The target is a DUF2240 family protein from Candidatus Methanollivieraceae.

Target sequence: MDELKKIIAKVFLRKRRQITRSEFIFALSYDLRWFSKKEAEKIFEVSVRENLLEDKEGVLRTKFDFYRVDLPHDFKPEPDFDFKSKSKEEKSLDVILKRIMKEKKIDEKEAMAEINKTQEDFQGLISMEVSALLVARDMGVDIDDVLERYHKELVEKRLKSI

Starting binder sequence: SPKYYDDEKGTAVQPNKSKNYLFLLIRAADGKYGVFKIDWKKKRELQLIKENLTEEEADKLEEELRKQ

Backbone model:
């Protein structure tokens, strides 16, 4: 999250406050040369999904004050910046959460409260996703397929961080 | 007591062959890994199996334990 805010802030500090999607992508790929065009397109998609950018009829605005971002003069994204993994983690938690809600007929607040309590019981040593898996297990909700997917996501992340 | 932190909270969460345990890999502040288990059918108790492992050692141990 913080690194993505720095990436966005770098673009907006170099450009006008109101820039287009194309200008955002070109700034990342051509001007700064931090990312390929396809990677820059993905960063745009993630930025909108994460409510950091607003695309209003082709004109972009940040949903945060980019002047307040702590942006070092020599800032450069980590070479292994992987926004795909963040997307998969959100989907995995969302899948577990929706399955708990549907099978136990409880609302999101109730399900999240159990998940947060579980994570606190382990003193923050386990992720929110693992906490959600444990809550689902305790409630008898079948999550074997999600377990396998989440495990693969974690292994992929560790291999890329080499 | 060990201070296990990891922003990623990279945990291998797989039931063993009999589906009795979840195995967890938790990274410590010094970059070493601990392999833990949680019993599915009993308590939410985090049981340390082995610590001070490299990532590769922890992955191999977890894989071996999962096949049991």
């Amino acid at each position: 999250m913080d690194e993505l805010k720095k990436i966005i802030a770098k673009v907006f500090l170099r450009k006008r406050r109101q820039i287009t999607r194309s200008e955002f992508i070109f700034a990342l790929s051509y001007d700064l040369r931090w990312f390929s065009k396809k990677e820059a397109e993905k960063i745009f998609e993630v930025s909108v999904r994460e409510n950091l950018l607003e695309d209003k009829e082709g004109v972009l605005r940040t949903k945060f004050d980019f002047y307040r971002v702590d942006l070092p003069h020599d800032f450069k994204p980590e070479p292994d910046f992987d926004f795909k993994s963040k997307s998969k983690e959100e989907k995995s938690l969302d899948v577990i959460l929706k399955r708990i809600m549907k099978e136990k007929k409880i609302d999101e607040k109730e399900a999240m409260a159990e998940i947060n309590k579980t994570q606190e019981d382990f003193q923050g040593l386990i992720s929110m996703e693992v906490s959600a898996l444990l809550v689902a297990r305790d409630m008898g909700v079948d999550i074997d397929d999600v377990l396998e997917r989440y495990h693969k996501e974690l292994v992929e992340k560790r291999l890329k961080s080499i | 007591s060990p201070k296990y932190y990891d922003d990623e909270k990279g945990t291998a969460v797989q039931p063993n062959k009999s589906k009795n345990y979840l195995f967890l890999l938790i990274r410590a502040a010094d970059g070493k890994y601990g392999v833990f288990k949680i019993d599915w059918k009993k308590k939410r108790e985090l049981q340390l199996i082995k610590e001070n492992l490299t990532e590769e050692e922890a992955d191999k141990l977890e894989e071996e334990l999962r096949k049991q």

All structures here are computed, and the effect of each substitution is inferred from the modelled interface rather than measured.

## Step 1

Does binding get worse or better with Arg44Glu? Worse, the prediction says.

In a binder loop, Arg44 hydrogen-bonds to the target's Thr118, lies against Phe122 and forms a salt bridge with Asp138. The variant cannot be placed with confidence. Glutamate would probably be repelled by the aspartate that arginine pairs with. The starting design remains the running best.

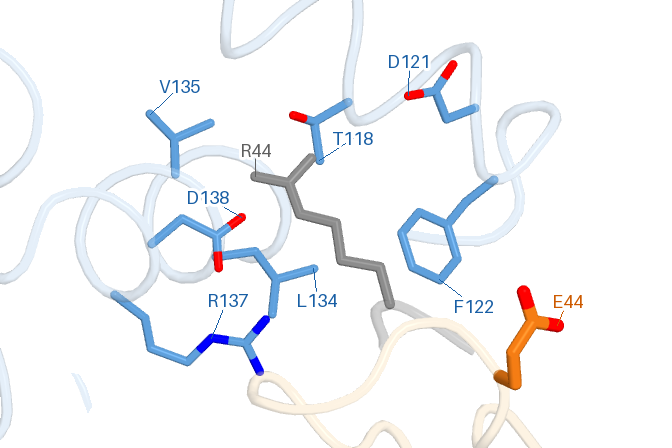
Arg44Glu, laid onto the earlier pose near the target's Thr118, Phe122 and Asp138, with the old side chain gray, the new one orange and target residues blue. Only one of the repeated predictions is pictured each time, with dashes for its possible hydrogen bonds; the text goes by what most predictions agree on, which may be fewer bonds.

## Step 2

Is Lys43Ser positive, negative or null for affinity? Positive, as modelled.

Lys43, in the same binder loop, has no lasting contact, whereas Ser43 makes a backbone hydrogen bond to the target's Arg137. The binder's Trp40 also gains the target's Leu133 and Ile143, though its Glu8 loses a salt bridge to Lys157. A small, uncharged residue may let the loop settle closer to the arginine. This becomes the running best.

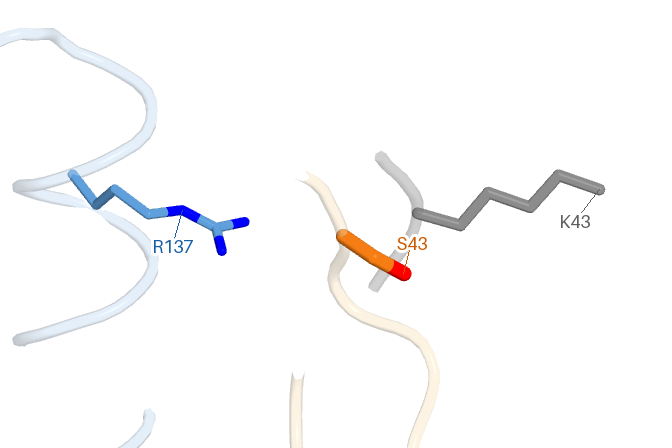
Lys43Ser beside the target's Arg137.

## Step 3

In which direction does binding move with Tyr5Trp/Ala12Glu/Pro15Met? Upward: predicted binding improves greatly.

The binder shifts position. In its first helix, Trp5 keeps tyrosine's contact with the target's Leu125 and adds Gln123. On its first strand, Ala12 only grazed the target, while Glu12 hydrogen-bonds to Ser127 and Tyr150. Met15 extends proline's contact with the target's Leu147 to Tyr150 and His151, and makes a backbone hydrogen bond to His151. Longer side chains seem to fill unused room, but none can be credited alone. All three enter the running best.

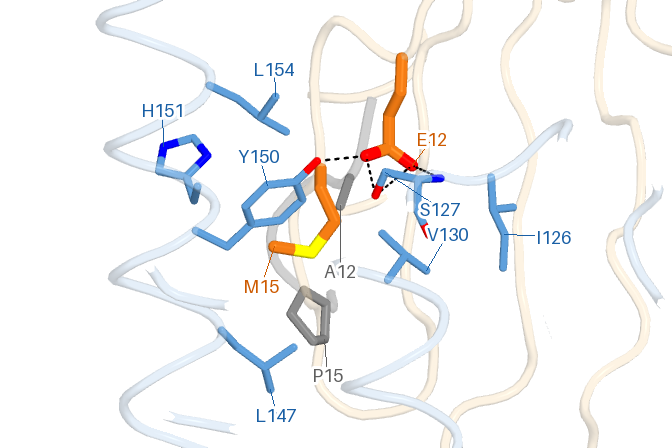
Ala12Glu and Pro15Met, with the old binder laid onto the new pose, near the target's Ser127, Leu147, Tyr150 and His151.

## Step 4

After Glu8Lys/Glu12Met, does the binder attach better than before? Yes, it is predicted to.

Neither residue at binder position 8 holds a steady contact. Met12 gives up glutamate's hydrogen bonds and nestles against the target's Ile126, Ser127, Val130 and Tyr150, while the binder's Met15 also reaches Val130. This largely nonpolar patch plausibly suits methionine, although the charge reversal at position 8 may contribute. Both join the running best.

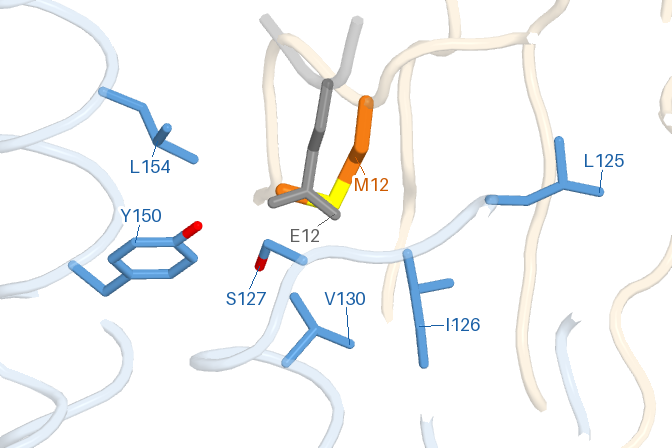
Glu12Met among the target's Ile126, Ser127, Val130 and Tyr150.

## Step 5

How does Met12Lys/Lys42Thr/Arg44Tyr alter the interaction? The modelled interaction is greatly diminished.

No reliable pose emerges. The binder's Lys42 only brushed the target's Arg137 and Asp138, so the other changes are likelier causes: Lys12 would bring a positive charge to the patch around the target's Val130, and Tyr44 cannot form a salt bridge with Asp138. The running best stands.

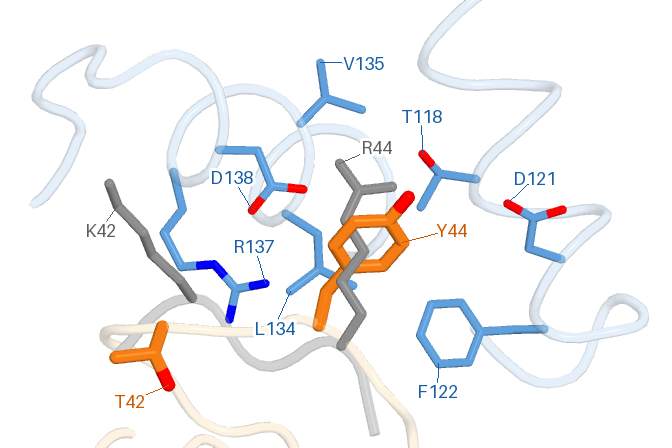
Arg44Tyr and Lys42Thr near the target's Phe122, Arg137 and Asp138.

## Step 6

Is binding worse or better with Leu24Glu/Ile38Leu? Much worse, by prediction.

On the binder's third strand, Leu38 meets the target's Phe122 and Leu134 just as isoleucine did. On the second, Glu24, like leucine, only skims the target's Ile126 and Val130. The binder's Met12 loses Ser127 and its Met15 loses Val130. A charge beside nonpolar residues may be costly, and leucine may fit the strand less well. Neither is kept.

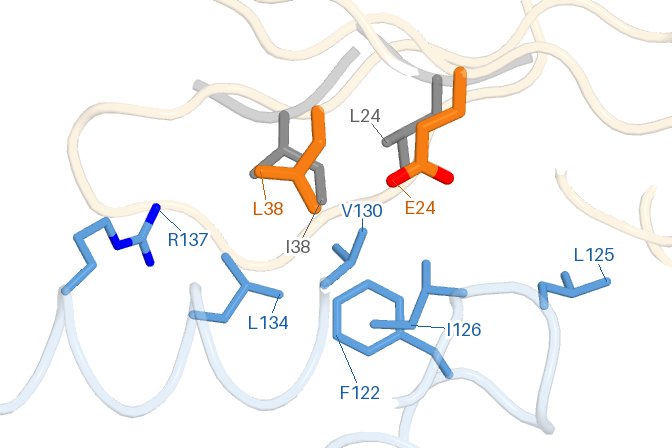
Ile38Leu and Leu24Glu facing the target's Phe122, Ile126, Val130 and Leu134.

## Step 7

Does Val13Tyr/Met15Tyr rate as positive, negative or null for affinity? Strongly negative, as computed.

The pose moves. The binder's Val13 had little contact, and Tyr13 now rests on the target's Val130 and Tyr150. Tyr15 keeps Leu147 and the backbone bond to His151 but loses methionine's other packing, and the binder's Met12 leaves Ile126, Ser127 and Val130. Two rigid rings appear to displace the strand. The running best is unchanged.

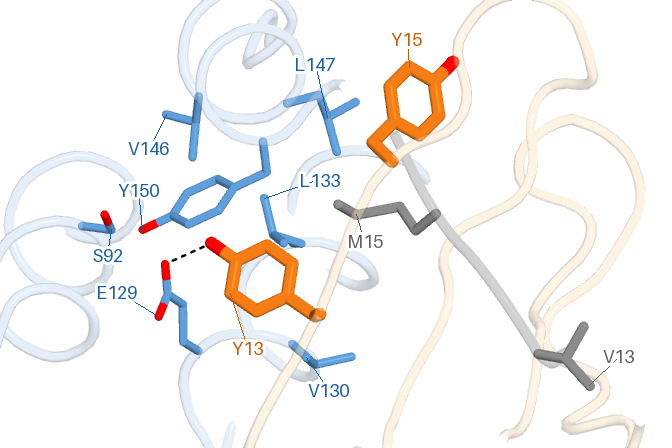
Met15Tyr and Val13Tyr near the target's Val130, Leu147 and Tyr150.

## Step 8

Which way does binding go with Ile38Trp/Trp40Tyr/Lys42Tyr? Downward: predicted binding deteriorates sharply.

The binder's Trp38 keeps the target's Leu134 but trades Phe122 for Val130. Tyr40 adds a hydrogen bond to the target's Asp144, yet no longer packs against Leu133, Leu134 or Arg137 as tryptophan did. Tyr42, like lysine, makes little contact. Thinner coverage of this hydrophobic surface may explain the loss, though the substitutions cannot be separated. All are dropped.

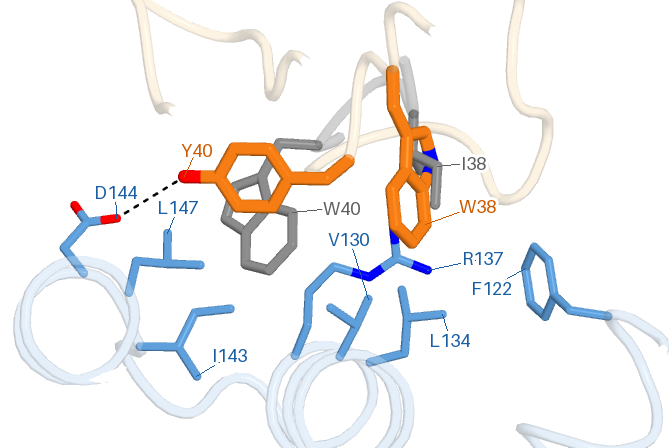
Trp40Tyr and Ile38Trp near the target's Phe122, Leu134, Arg137 and Asp144.

## Step 9

Does the binder attach better after Ile38Val/Asp39Tyr/Asp59Met? No, it is expected to attach far less well.

The modelled position is too uncertain to show new contacts. Valine shortens the binder side chain lying on the target's Phe122 and Leu134. Tyr39 replaces a residue whose backbone bonds to the target's Arg137, and Met59, in the binder's second helix, cannot keep the salt bridge to Arg158. Any of these could matter. The running best stays.

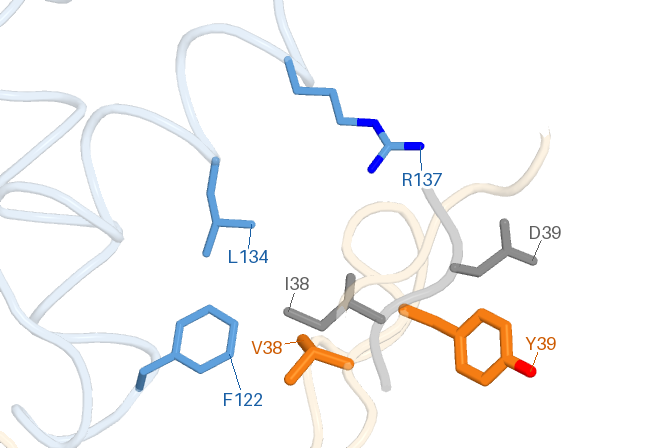
Ile38Val and Asp39Tyr by the target's Phe122, Leu134 and Arg137.

## Step 10

What does Glu55Leu do to the interaction? It leaves the predicted interaction about the same.

Glu55, in the binder's second helix, forms a salt bridge with the target's Arg158, which Leu55 scarcely reaches. The binder's Tyr4 gains contact with the target's Leu125. The bridge seems dispensable, perhaps because the binder's Asp59 pairs with the same arginine. The running best keeps Glu55.

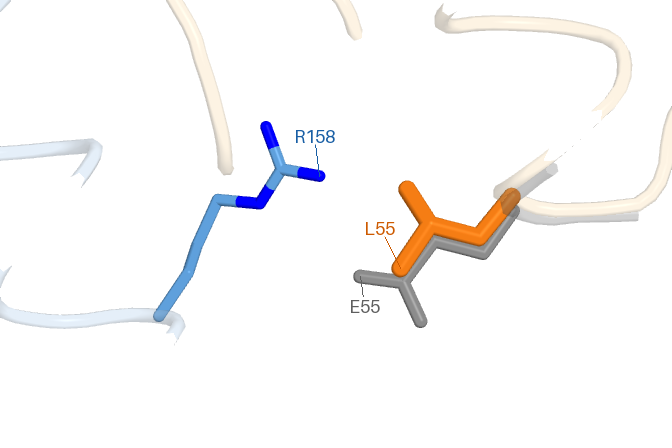
Glu55Leu beside the target's Arg158.

## Step 11

Does Gln14Pro make binding worse or better? Far worse, according to the prediction.

On the binder's first strand, Gln14 hydrogen-bonds to the target's His151 and leans on Arg158, whereas Pro14 contacts only Leu154. The pose shifts, both binder methionines lose the target's Val130, and Met15 also loses Tyr150. Proline cannot donate a hydrogen bond and restricts the backbone, so it probably distorts the strand. It is not adopted.

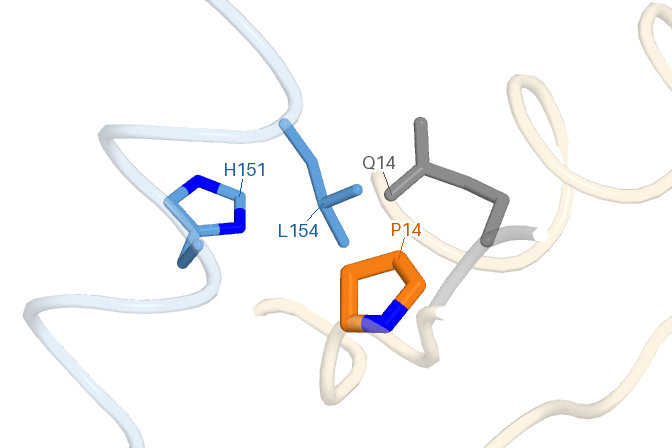
Gln14Pro, with the old binder laid onto the new pose, near the target's His151 and Leu154.

## Step 12

Is Leu22Phe positive, negative or null for affinity? Negative, in the model.

Leu22, on the binder's second strand, hardly reaches the target, while Phe22 presses against its Leu133, Leu134 and Leu147. However, the binder's Met15 loses packing on Leu147 and His151, and its Trp40 loses Leu133. The ring seems to compete with its neighbours for the same surface. Leu22 stays.

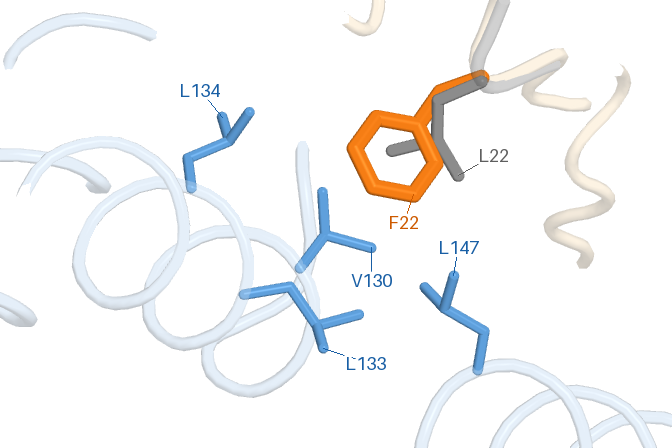
Leu22Phe against the target's Leu133, Leu134 and Leu147.

## Step 13

In which direction does Met15Leu move binding? Steeply downward, as predicted.

The binder's Leu15 retains the target's Val130, Leu147 and Tyr150, along with the backbone bond to His151, but no longer packs on that histidine. The binder's Met12 also slips off Ile126 and Ser127. Both residues are hydrophobic, so shape probably matters: long, unbranched methionine may fit where leucine, like tyrosine earlier, unsettles the strand. Met15 is retained.

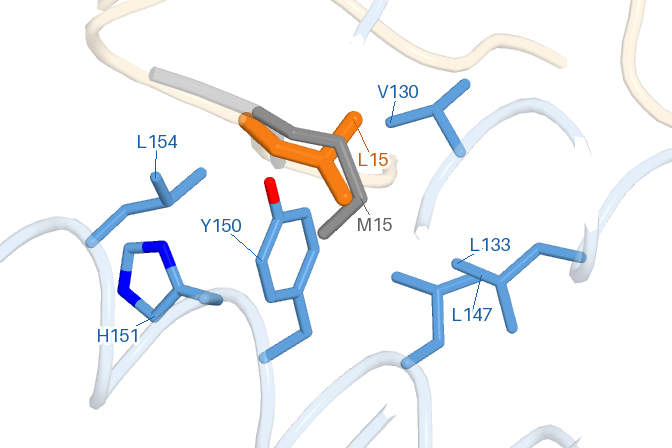
Met15Leu among the target's Val130, Leu147, Tyr150 and His151.

## Step 14

After Met12His/Asn16Leu/Arg44Tyr, does the binder attach better? No, its modelled attachment is much weaker.

The binder's His12 hydrogen-bonds to the target backbone at Leu125 and Ser127 but gives up Val130 and Tyr150. Leu16 loosens asparagine's contact with the target's His151. Tyr44 keeps the target's Phe122, loses Thr118 and swaps the Asp138 salt bridge for a hydrogen bond. The new bonds apparently cannot repay the lost packing and charge pairing. None is carried forward.

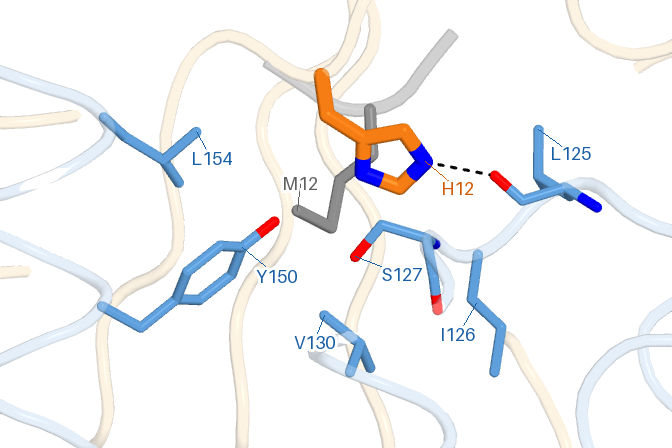
Met12His near the target's Leu125, Ser127, Val130 and Tyr150.

## Step 15

How does Met15Arg/Arg44Ala/Asp59Glu change the interaction? It is predicted to be severely diminished.

The binder finds no dependable pose. Arg15 would put a charge between the target's Val130 and Leu147, and Ala44 lacks the reach and charge to engage Thr118 and Asp138. Glu59 preserves the charge that pairs with the target's Arg158, making it the least likely cause. The running best holds.

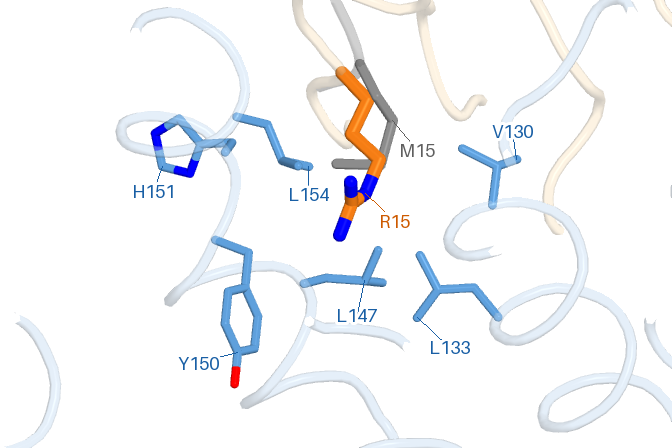
Met15Arg near the target's Val130, Leu147, Tyr150 and His151.

## Step 16

Is binding worse or better with Leu24Phe/Asp59Ala? Much worse, as computed.

The binder's Phe24 sits more firmly than leucine on the target's Ile126 and Val130. Ala59 loses the salt bridge to the target's Arg158, though the binder's Glu62 forms one instead. Meanwhile, the binder's Gln14 loses its bond to His151 and its contact with Arg158, and Met15 loses Val130. The ring may crowd the first strand, but its effect is not isolated. Neither is kept.

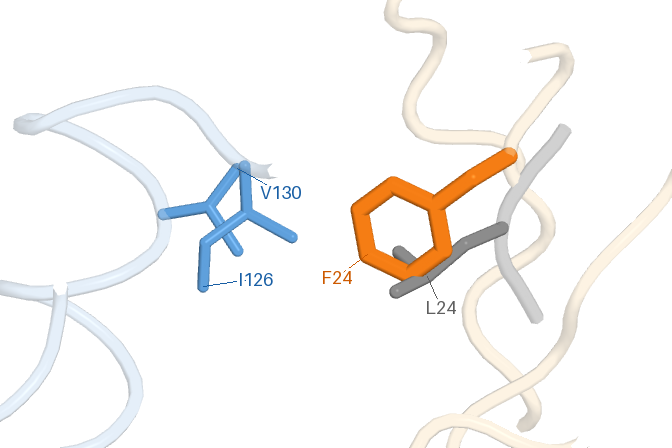
Leu24Phe against the target's Ile126 and Val130.

## The overall best

The best design comes from step 4 and is predicted to bind far better than the start, with a confidently modelled interface. It carries Tyr5Trp/Glu8Lys/Ala12Met/Pro15Met/Lys43Ser.

Final binder sequence: SPKYWDDKKGTMVQMNKSKNYLFLLIRAADGKYGVFKIDWKKSRELQLIKENLTEEEADKLEEELRKQ

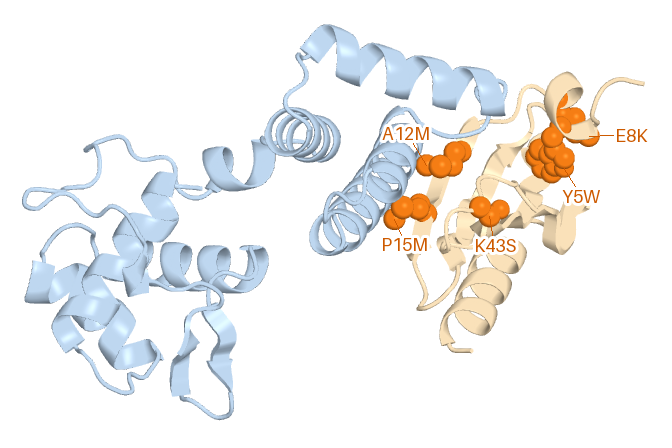
The whole final complex, with the target pale blue, the binder pale orange and side chains that differ from the start as orange spheres.

## What this target wants

The predictions favor flexible hydrophobic side chains on the binder's first strand: Met12 over the target's Ile126, Val130 and Tyr150, and Met15 over Val130, Leu147, Tyr150 and His151. Between them, they favor Gln14, hydrogen-bonded to His151.

They also favor keeping the binder's Ile38 on the target's Phe122 and Leu134, and its broad Trp40 across Leu133, Leu134, Ile143 and Leu147, although these changed only in combinations. In the same loop as Trp40, small Ser43 suits the approach to the target's Arg137, and positive Arg44 suits Asp138. Around the rim, the binder's Trp5 covers the target's Leu125 and its Asp59 pairs with Arg158, while Glu55 appears optional.

Single substitutions argue against proline at binder position 14, leucine at 15, phenylalanine at 22 and glutamate at 44. Combined ones suggest, less firmly, avoiding positive charges at 12 and 15 and rings at 13, 15, 24 and 38. Overall, the predictions favor added contacts that leave the packing of both methionines and Trp40 intact.